A patch of exposed strand flanked by helices poses a mixed chemical problem. A binder must satisfy backbone hydrogen bonds, cover greasy side chains and accommodate charges of both signs, all within a small area. Here the patch belongs to the protein with UniProt accession O13800, and the binder is a 123-residue nanobody. All structures and outcomes below are computed, and none has been confirmed by experiment.

The target sequence is: MNQVTQFSGNSANLMLYWILKSYYSRFDRIMWIDTLGTFNPAALPLPCLEKTMLVRSFDAQGLKDAVDELESNLKSSEDQAYALCIDSFSNPIGLLMAQGNISFAHAFMMTLGRKCRILTRKFRLAVYLSTSLVYIKQLHLSKPALGNSWPFCLDHSYILEDQQHNKCLVHCNQSRKDLLGCSQLFLLLKGSFTHEYLTIDFYNGTPVSVSSKLHVSPSLYHSSTLNSPS

The starting nanobody is: DVQLVESGGGLVQPGGSLRLSCAASGRTFSSYAVGWFRQAPGKEREFIGAISGSGGSTYYAVSEKGRFTISRDNSKNTLYLQMNSLRPEDTAVYYCAAKEYFTAVSYSDYDYWGQGTLVTVSS

Predicted structure:
């Protein structure tokens, strides 16, 4: 199943690199939208880079134009599998909101997010997003940016919590599966995640021993696509 | 409806830098998506990158590991390709191309092409 998956936190872009390192062979094409100017090609293997289109978009209109370009490419190459990575989705939306028309910025964001989700249903497309966390001082809690309506555009949402000793704990914040409260521990070695991780399930900070996995693996099978009855 | 002329090619040593220019004439430059391609001897034409007509997004084939930067100056009707850390493998004829349709800045279907400028990376 092709899906929209969000990662939130300081190490969210490292998770996007890890996903591409793990799964690039399943994609024919990759689009990476870099809204911060921080894309690091050294983080990816050369075969992955050779199928990657880097898009530098520093405002919300540029982000929309890049998604429209992806849609055009999908329509012209319906047999190809695509990945879309957006690092960071929250930055250009935040800049648009800072211009003072919050209702317009919210509508723009929701329209774009819904478009991404629709594209994952129509085409062989997996979408991976990074967003920032916002701290809520009254609750002593960090949560994903972009407000309460944004999660309706997502299939999965994970929160990254940096740990001591170069570790990163990945919490399932939202899932279509019964994975809420699940956590996975990643090792951060030499500025990248390793493919080795421990599955540790937490419930409100209490460890519960249950083995589960992130829903980040691309599903490139079109359940609604004619798979040639023979 | 638009004519494109590349310039700035030449001989450069490995590790050097070079900036290519593409001057556009005819129709208003800002109404086109414009891009850079190259063709090495005996190889197929290869997409390098493009920039939207609005200028809001730049698109790159990433095999060059971020060594190349595309920009445009609409007041001068000029597209640029900044190439850094040049290698002998970058030796090719470099082409500027333009496309009228706003939603397809990358990959294919460019309508207008320059004649190319040769870049040779050699000691």
């Amino acid at each position: 199943m092709n899906q929209v998956t969000q990662f939130s936190g300081n190490s969210a872009n490292l998770m996007l690199y890890w996903i591409l390192k793990s799964y690039y062979s399943r994609f024919d094409r990759i689009m990476w939208i870099d809204t911060l100017g921080t894309f690091n090609p050294a983080a990816l293997p050369l075969p992955c880079l050779e199928k990657t289109m880097l898009v530098r978009s520093f405002d919300a209109q540029g982000l929309k134009d890049a998604v429209d370009e992806l849609e055009s490419n999908l329509k012209s190459s319906e047999d190809q599998a695509y990945a879309l990575c957006i690092d960071s989705f929250s930055n250009p939306i935040g800049l648009l909101m800072a211009q003072g028309n919050i209702s317009f910025a919210h509508a723009f964001m929701m329209t774009l997010g819904r478009k991404c989700r629709i594209l994952t249903r129509k085409f062989r497309l997996a979408v991976y997003l990074s967003t920032s966390l916002v701290y809520i001082k009254q609750l002593h809690l960090s949560k994903p940016a972009l407000g309460n309506s944004w999660p309706f555009c997502l299939d999965h949402s994970y929160i990254l919590e940096d740990q001591q000793h170069n570790k990163c704990l990945v919490h399932c914040n939202q899932s279509r599966k019964d994975l809420l409260g699940c956590s996975q521990l990643f090792l951060l070695l030499k500025g990248s995640f390793t493919h080795e991780y421990l599955t540790i399930d937490f419930y409100n900070g209490t460890p519960v021993s249950v083995s589960s996995k992130l829903h980040v693996s691309p599903s490139l099978y079109h359940s609604s696509t004619l798979n040639s009855p023979s | 409806d638009v004519q494109l002329v590349e310039s700035g090619g030449g001989l450069v040593q490995p590790g050097g830098s070079l900036r290519l220019s593409c001057a556009a004439s005819g129709r208003t430059f800002s109404s086109y998506a414009v891009g850079w391609f190259r063709q090495a001897p005996g190889k197929e034409r290869e997409f390098i990158g493009a920039i939207s007509g609005s200028g809001g997004s730049t698109y790159y084939a990433v095999s060059e590991k971020g060594r190349f930067t595309i920009s445009r100056d609409n007041s001068k009707n000029t597209l640029y390709l900044q190439m850094n850390s040049l290698r002998p493998e970058d030796t090719a004829v470099y082409y500027c191309a333009a496309k009228e349709y706003f939603t397809a800045v990358s990959y294919s279907d460019y309508d207008y092409w320059g004649q190319g400028t040769l870049v040779t990376v050699s000691s």

In the starting model, the binder's Thr58, Tyr60 and Val62 form backbone hydrogen bonds with the target's Arg56, Leu54 and Thr52, while the CDR3 loop meets target Glu69 on a helix. Each candidate is built on the best design so far, called the reference, and compared with it.

The first candidate combines Y59F and V62I. Binder Tyr59, in CDR2, lies against target Met53, Val55, Ala66 and Glu69, while framework Val62 nestles among target Phe39, Leu49, Thr52, Met53 and Leu54. Is predicted binding worse or better with these swaps?

Worse, and the starting design remains the reference. The binder cannot be placed reliably, so there are no new contacts to read. Either the missing hydroxyl or the extra bulk of isoleucine could be responsible.

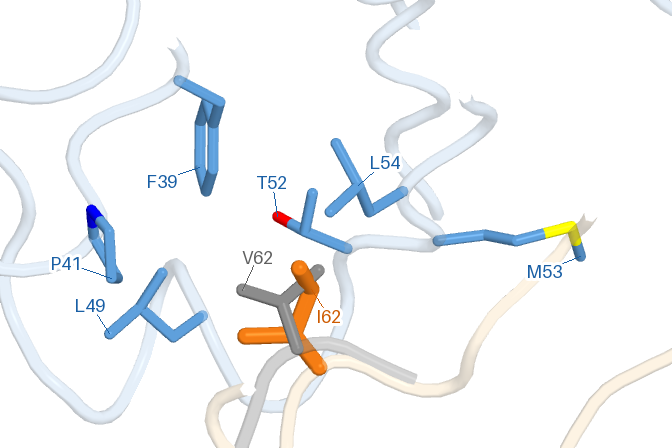
V62I is shown among target Phe39, Leu49, Thr52 and Leu54, with the old side chain gray, the new one orange and target residues blue. Dashes in these pictures mark polar contacts in a single prediction; the text counts only contacts that most of the models share.

The next candidate changes the same valine with V62L and adds K65Y, replacing a framework lysine that touches target Pro41. Would this pair be expected to make the nanobody worse at binding, or better?

Neither, and the reference stays. Leu62 still touches target Phe39, Leu49, Thr52 and Leu54, but loses Met53 and the backbone bond to Thr52. Tyr65 rests on target Pro41 as the lysine did, and binder Tyr59 leaves target Ala66. Both swaps may be harmless, or their effects may cancel.

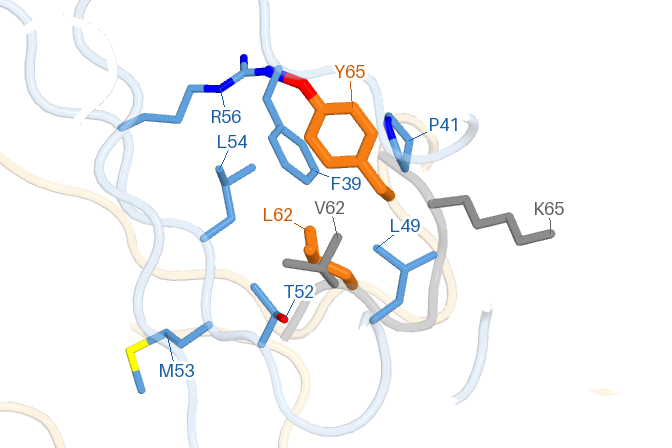
V62L and K65Y appear beside target Phe39, Pro41, Leu49 and Leu54.

In CDR2, binder Ser57 hydrogen-bonds to the target's own Ser57 and to the backbone of target Gly62. Does S57Y impair modelled binding?

Yes, severely, and the swap is dropped. No dependable arrangement of the complex emerges. A plausible reading is that serine puts a hydroxyl close to the target in a space that cannot hold an aromatic ring.

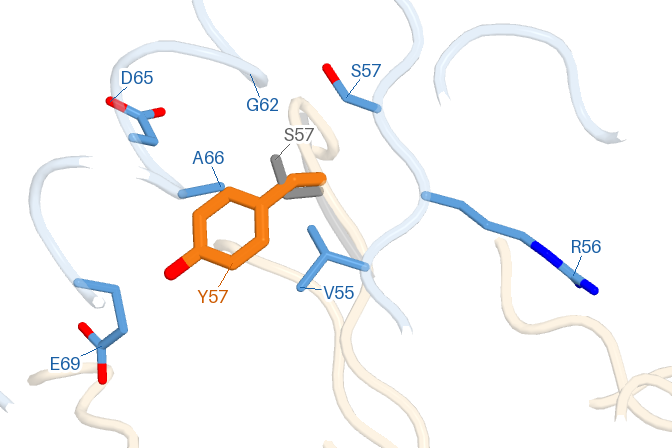
S57Y is shown with target Ser57, Gly62, Asp65 and Ala66.

Ala104, in the binder's CDR3, holds target Glu69 through a backbone hydrogen bond. Is binding predicted to be worse or better with A104R?

Slightly better, and this candidate becomes the reference. Arg104 keeps the backbone bond and reaches target Asn73, lying against it and forming a hydrogen bond. That longer polar reach probably explains the gain, although binder Tyr60 loses its packing against target Leu54.

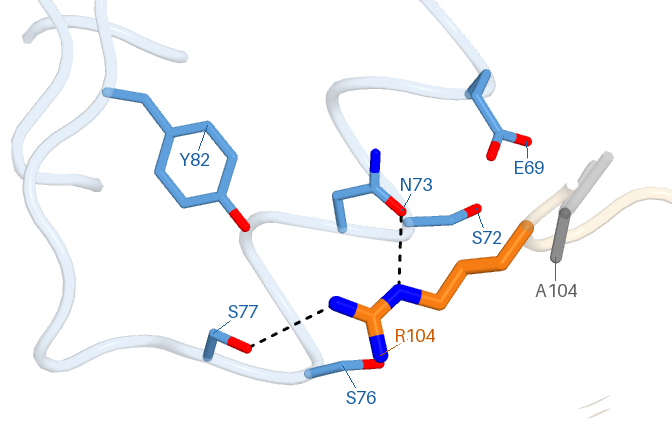
A104R appears near target Glu69, Ser72 and Asn73.

R104Y replaces that arginine, with its links to target Glu69 and Asn73, by an aromatic residue. Would it make computed binding worse or better?

Worse, so Arg104 stays. The model offers no trustworthy placement for this candidate. Perhaps a rigid ring fits poorly along the helix, where a small alanine or a flexible arginine can settle.

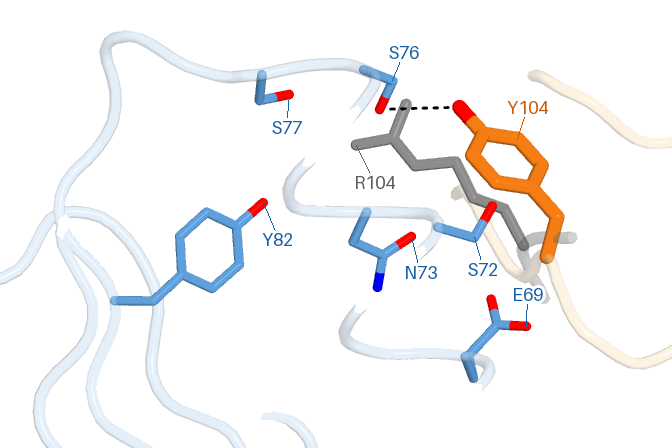
R104Y is drawn with target Glu69, Ser72 and Asn73.

Another candidate carries V62I, K65W and R104A. In the current reference, binder Val62 touches target Leu49, Thr52 and Leu54, Lys65 has no consistent partner, and Arg104 engages target Glu69 and Asn73. Do these swaps impair predicted binding?

Yes, and the reference is kept. The complex is too uncertain to inspect. Restoring alanine presumably surrenders the small benefit of arginine, but the larger framework side chains may also contribute.

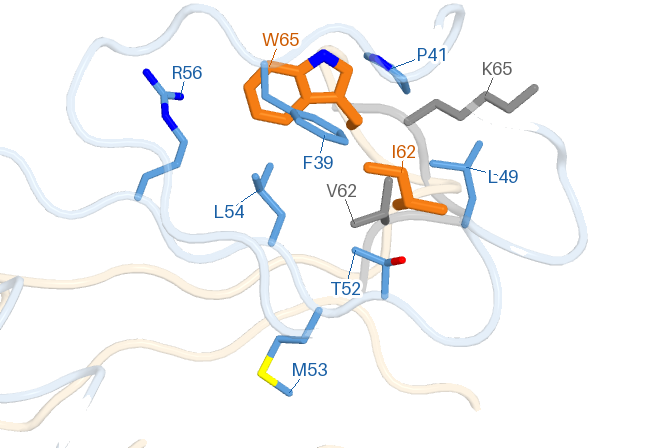
V62I and K65W are shown against target Phe39, Pro41, Leu49 and Leu54.

V62I and R104A now come with S63Y. The binder's valine and arginine have the contacts just described, while framework Ser63 makes no lasting contact with the target. Is modelled binding worse or better with this trio?

Far worse, and none of it is carried forward. Again there is no reliable structure to explain the loss. Every candidate so far with Ile62 has fallen behind, which casts suspicion on its shape in this pocket, but it always arrives with other swaps.

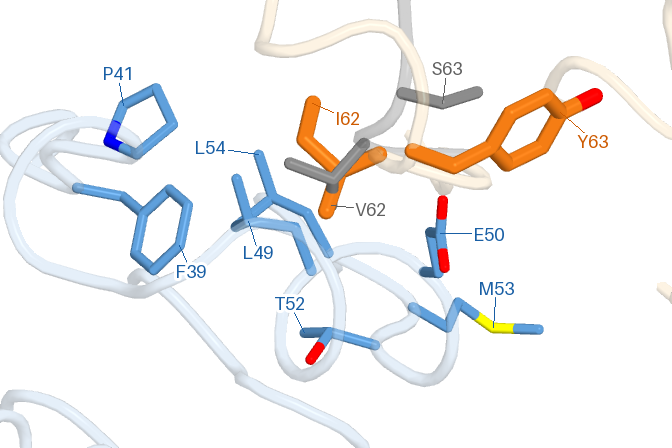
V62I and S63Y appear beside target Leu49, Glu50, Thr52 and Leu54.

The next candidate joins S52R and T58E, both in CDR2, with R104A. Binder Ser52 has no steady partner, Thr58 pairs backbone to backbone with target Arg56, and Arg104 bonds to target Glu69 and Asn73. Would these swaps be expected to weaken binding or strengthen it?

They strengthen it greatly in the prediction, and all three enter the reference. Glu58 keeps the backbone bond and adds a salt bridge to target Arg56, while Arg52 leans on target Asp65. Ala104 only grazes target Glu69. Elsewhere, binder Tyr60 gains packing with target Leu54 and Arg56, and binder Lys65 with target Leu49. Better charge matching is a likely cause, though no single swap can take the credit.

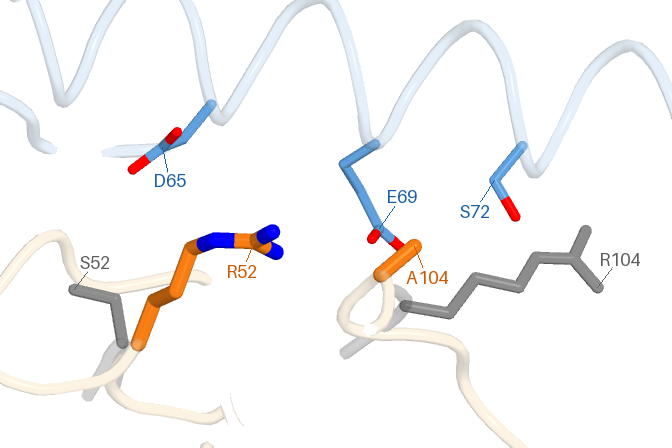
R104A and S52R are shown near target Asp65, Glu69 and Ser72, with the old binder laid onto the new pose.

Binder Lys65 now rests against target Leu49. Does K65Y, on its own, impair computed binding?

No, it brings a slight improvement and joins the reference. Tyr65 contacts target Phe39, Pro41, Leu54 and Arg56, and hydrogen-bonds to that arginine. A ring with a polar tip seems to suit this partly greasy, partly charged surface. Earlier, alongside V62L, tyrosine reached only Pro41, so its value probably depends on its neighbours.

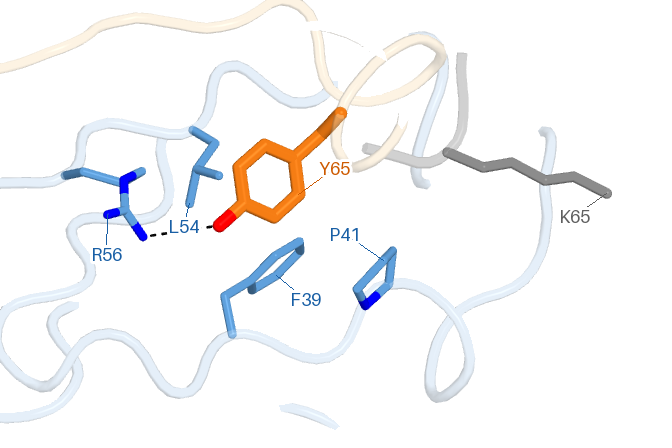
K65Y is shown among target Phe39, Pro41, Leu54 and Arg56, with the old binder superimposed on the new pose.

A further candidate combines G56N in CDR2 with F102T and S106Y in CDR3. Binder Gly56 and Phe102 have no stable target contacts, while Ser106 touches target Met53. Is predicted binding worse or better?

It is about the same, so the reference stands. Asn56 forms a backbone bond with target Phe58 and touches Asp59. Tyr106 makes a backbone hydrogen bond to target Glu69 and meets Asn73, while Thr102 stays unengaged. Other CDR2 residues gain contacts with target Phe58, Gly62 and Asp65, but binder Tyr65 loses its hydrogen bond to target Arg56. Added contacts need not bring a net gain.

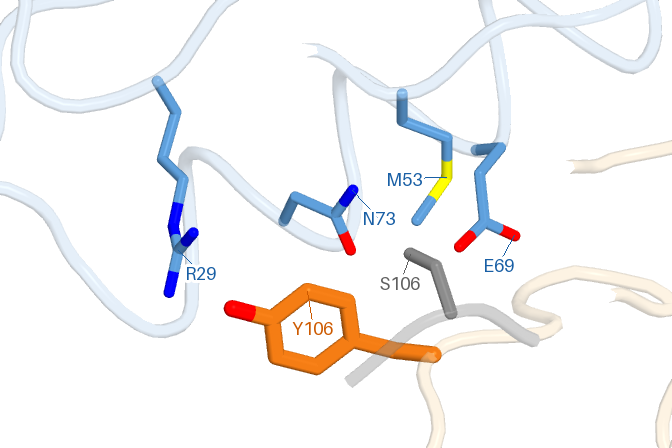
S106Y appears with target Arg29, Met53, Glu69 and Asn73.

Binder Tyr59 covers target Met53, Val55 and Glu69, and Thr103 in CDR3 just brushes that glutamate. Would Y59F with T103K make modelled binding worse or better?

Probably worse, and the pair is left behind. Phe59 keeps the same partners, and Lys103 only skims target Glu69, forming no salt bridge. Binder Ser57 and Val105 even gain contacts, with target Gly62 and Glu69 respectively. The contacts do not explain the apparent decline.

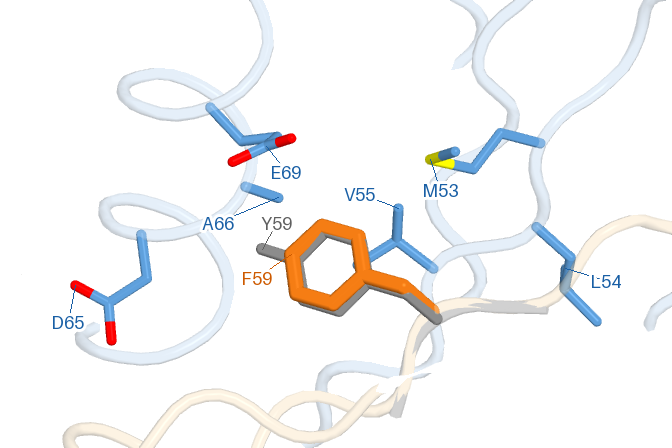
Y59F is drawn against target Met53, Val55, Ala66 and Glu69.

In the reference, binder Arg52 lies against target Asp65 and forms a salt bridge with Glu69. Does R52K impair predicted binding?

No, it is left essentially intact, and the reference keeps its arginine. Lys52 finds no consistent partner, and binder Phe47 and Ser106 lose touch with target Met53. The arginine's particular contacts thus seem dispensable, though a positive charge near this acidic helix may still matter.

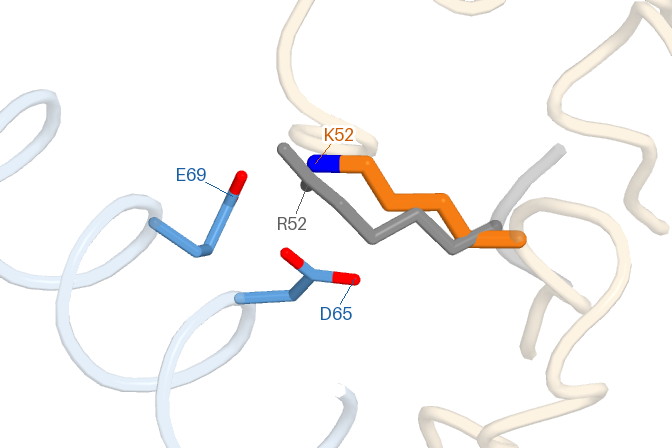
R52K is shown beside target Asp65 and Glu69.

G56N returns alone, replacing the binder glycine that has no regular contact with the target. Is computed binding worse or better with it?

Worse, so glycine stays. Asn56 bonds to the backbone of target Phe58, hydrogen-bonds to Asp59, and lies against Asp59, Gln61 and Gly62. Nearby binder residues also gain contacts. However, the hydrogen bond between the two Ser57 residues disappears, as does the packing of binder Tyr60 against target Leu54 and Arg56. The loop may be gaining its new contacts at the expense of more valuable ones along the strand.

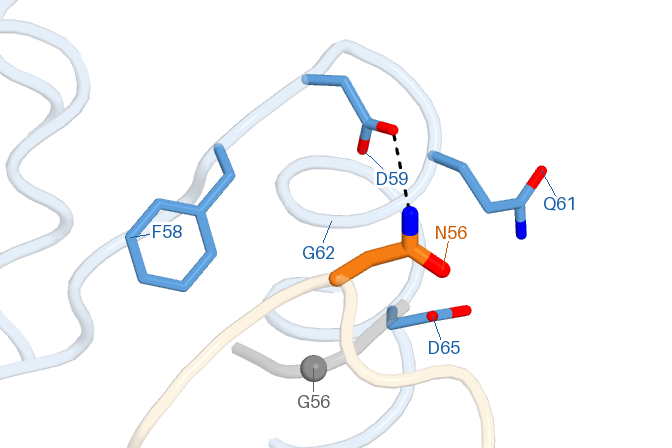
G56N appears near target Phe58, Asp59, Gln61 and Gly62.

Another candidate pairs G56N, at that same unengaged glycine, with A104L. Binder Ala104 lightly touches target Glu69, Ser72 and Asn73. Would the pair be expected to make binding worse or better?

Worse, and the reference is unchanged. Asn56 bonds to the backbone of target Phe58 and to Asp65, while Leu104 presses against target Glu69 and bonds to it through the backbone. Gains elsewhere include a salt bridge from binder Arg52 to target Asp65. Yet binder Phe47 leaves target Met53, the bond between the serines breaks, and binder Tyr60 stops packing against target Leu54. Those last two losses occur in both Asn56 candidates that decline and not in the one that holds level, suggesting that they matter.

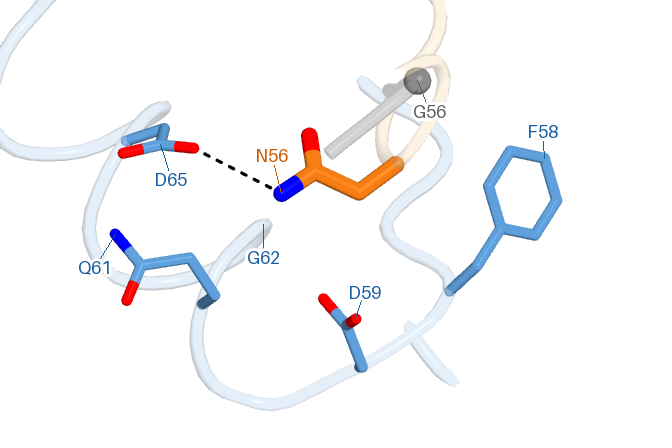
G56N is drawn with target Phe58, Asp59 and Asp65.

The best design overall carries S52R, T58E and K65Y. Its interface is modelled with confidence, and it is predicted to bind far better than the starting nanobody.

Its sequence is: DVQLVESGGGLVQPGGSLRLSCAASGRTFSSYAVGWFRQAPGKEREFIGAIRGSGGSEYYAVSEYGRFTISRDNSKNTLYLQMNSLRPEDTAVYYCAAKEYFTAVSYSDYDYWGQGTLVTVSS

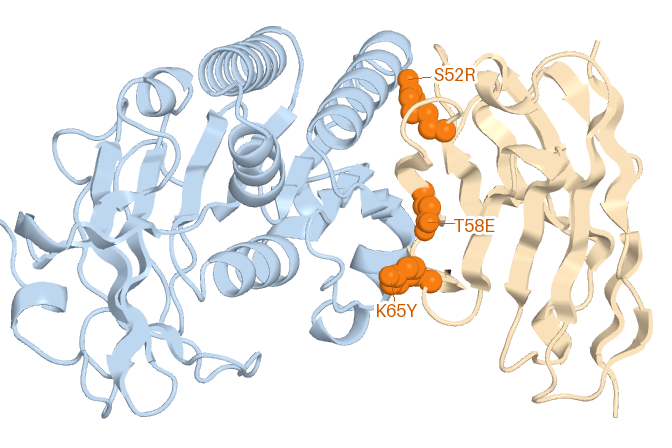
The whole final complex is shown with the target pale blue, the binder pale orange and the side chains that differ from the start as orange spheres.

For this target, the predictions favor a binder whose positions 58, 60 and 62 pair with the exposed strand backbone. Around that core they favor a small hydrogen-bonding serine at 57, tyrosines at 59 and 60 over target Met53, Leu54 and Val55, and a compact valine at 62, where leucine also appears tolerable. Glutamate at 58, facing target Arg56, and a positive residue at 52, near the acidic helix, are supported as a combination. Tyrosine at 65 adds a little by covering target Phe39 and Pro41, and position 104 accepts alanine or arginine.

The predictions argue against tyrosine at binder positions 57 and 104 and against asparagine at 56. Ile62, Phe59, Tyr63 and Trp65 also deserve caution, although each appears only in combination with other swaps. Above all, the models discourage new contacts at the edge that cost the binder its fit along the central strand.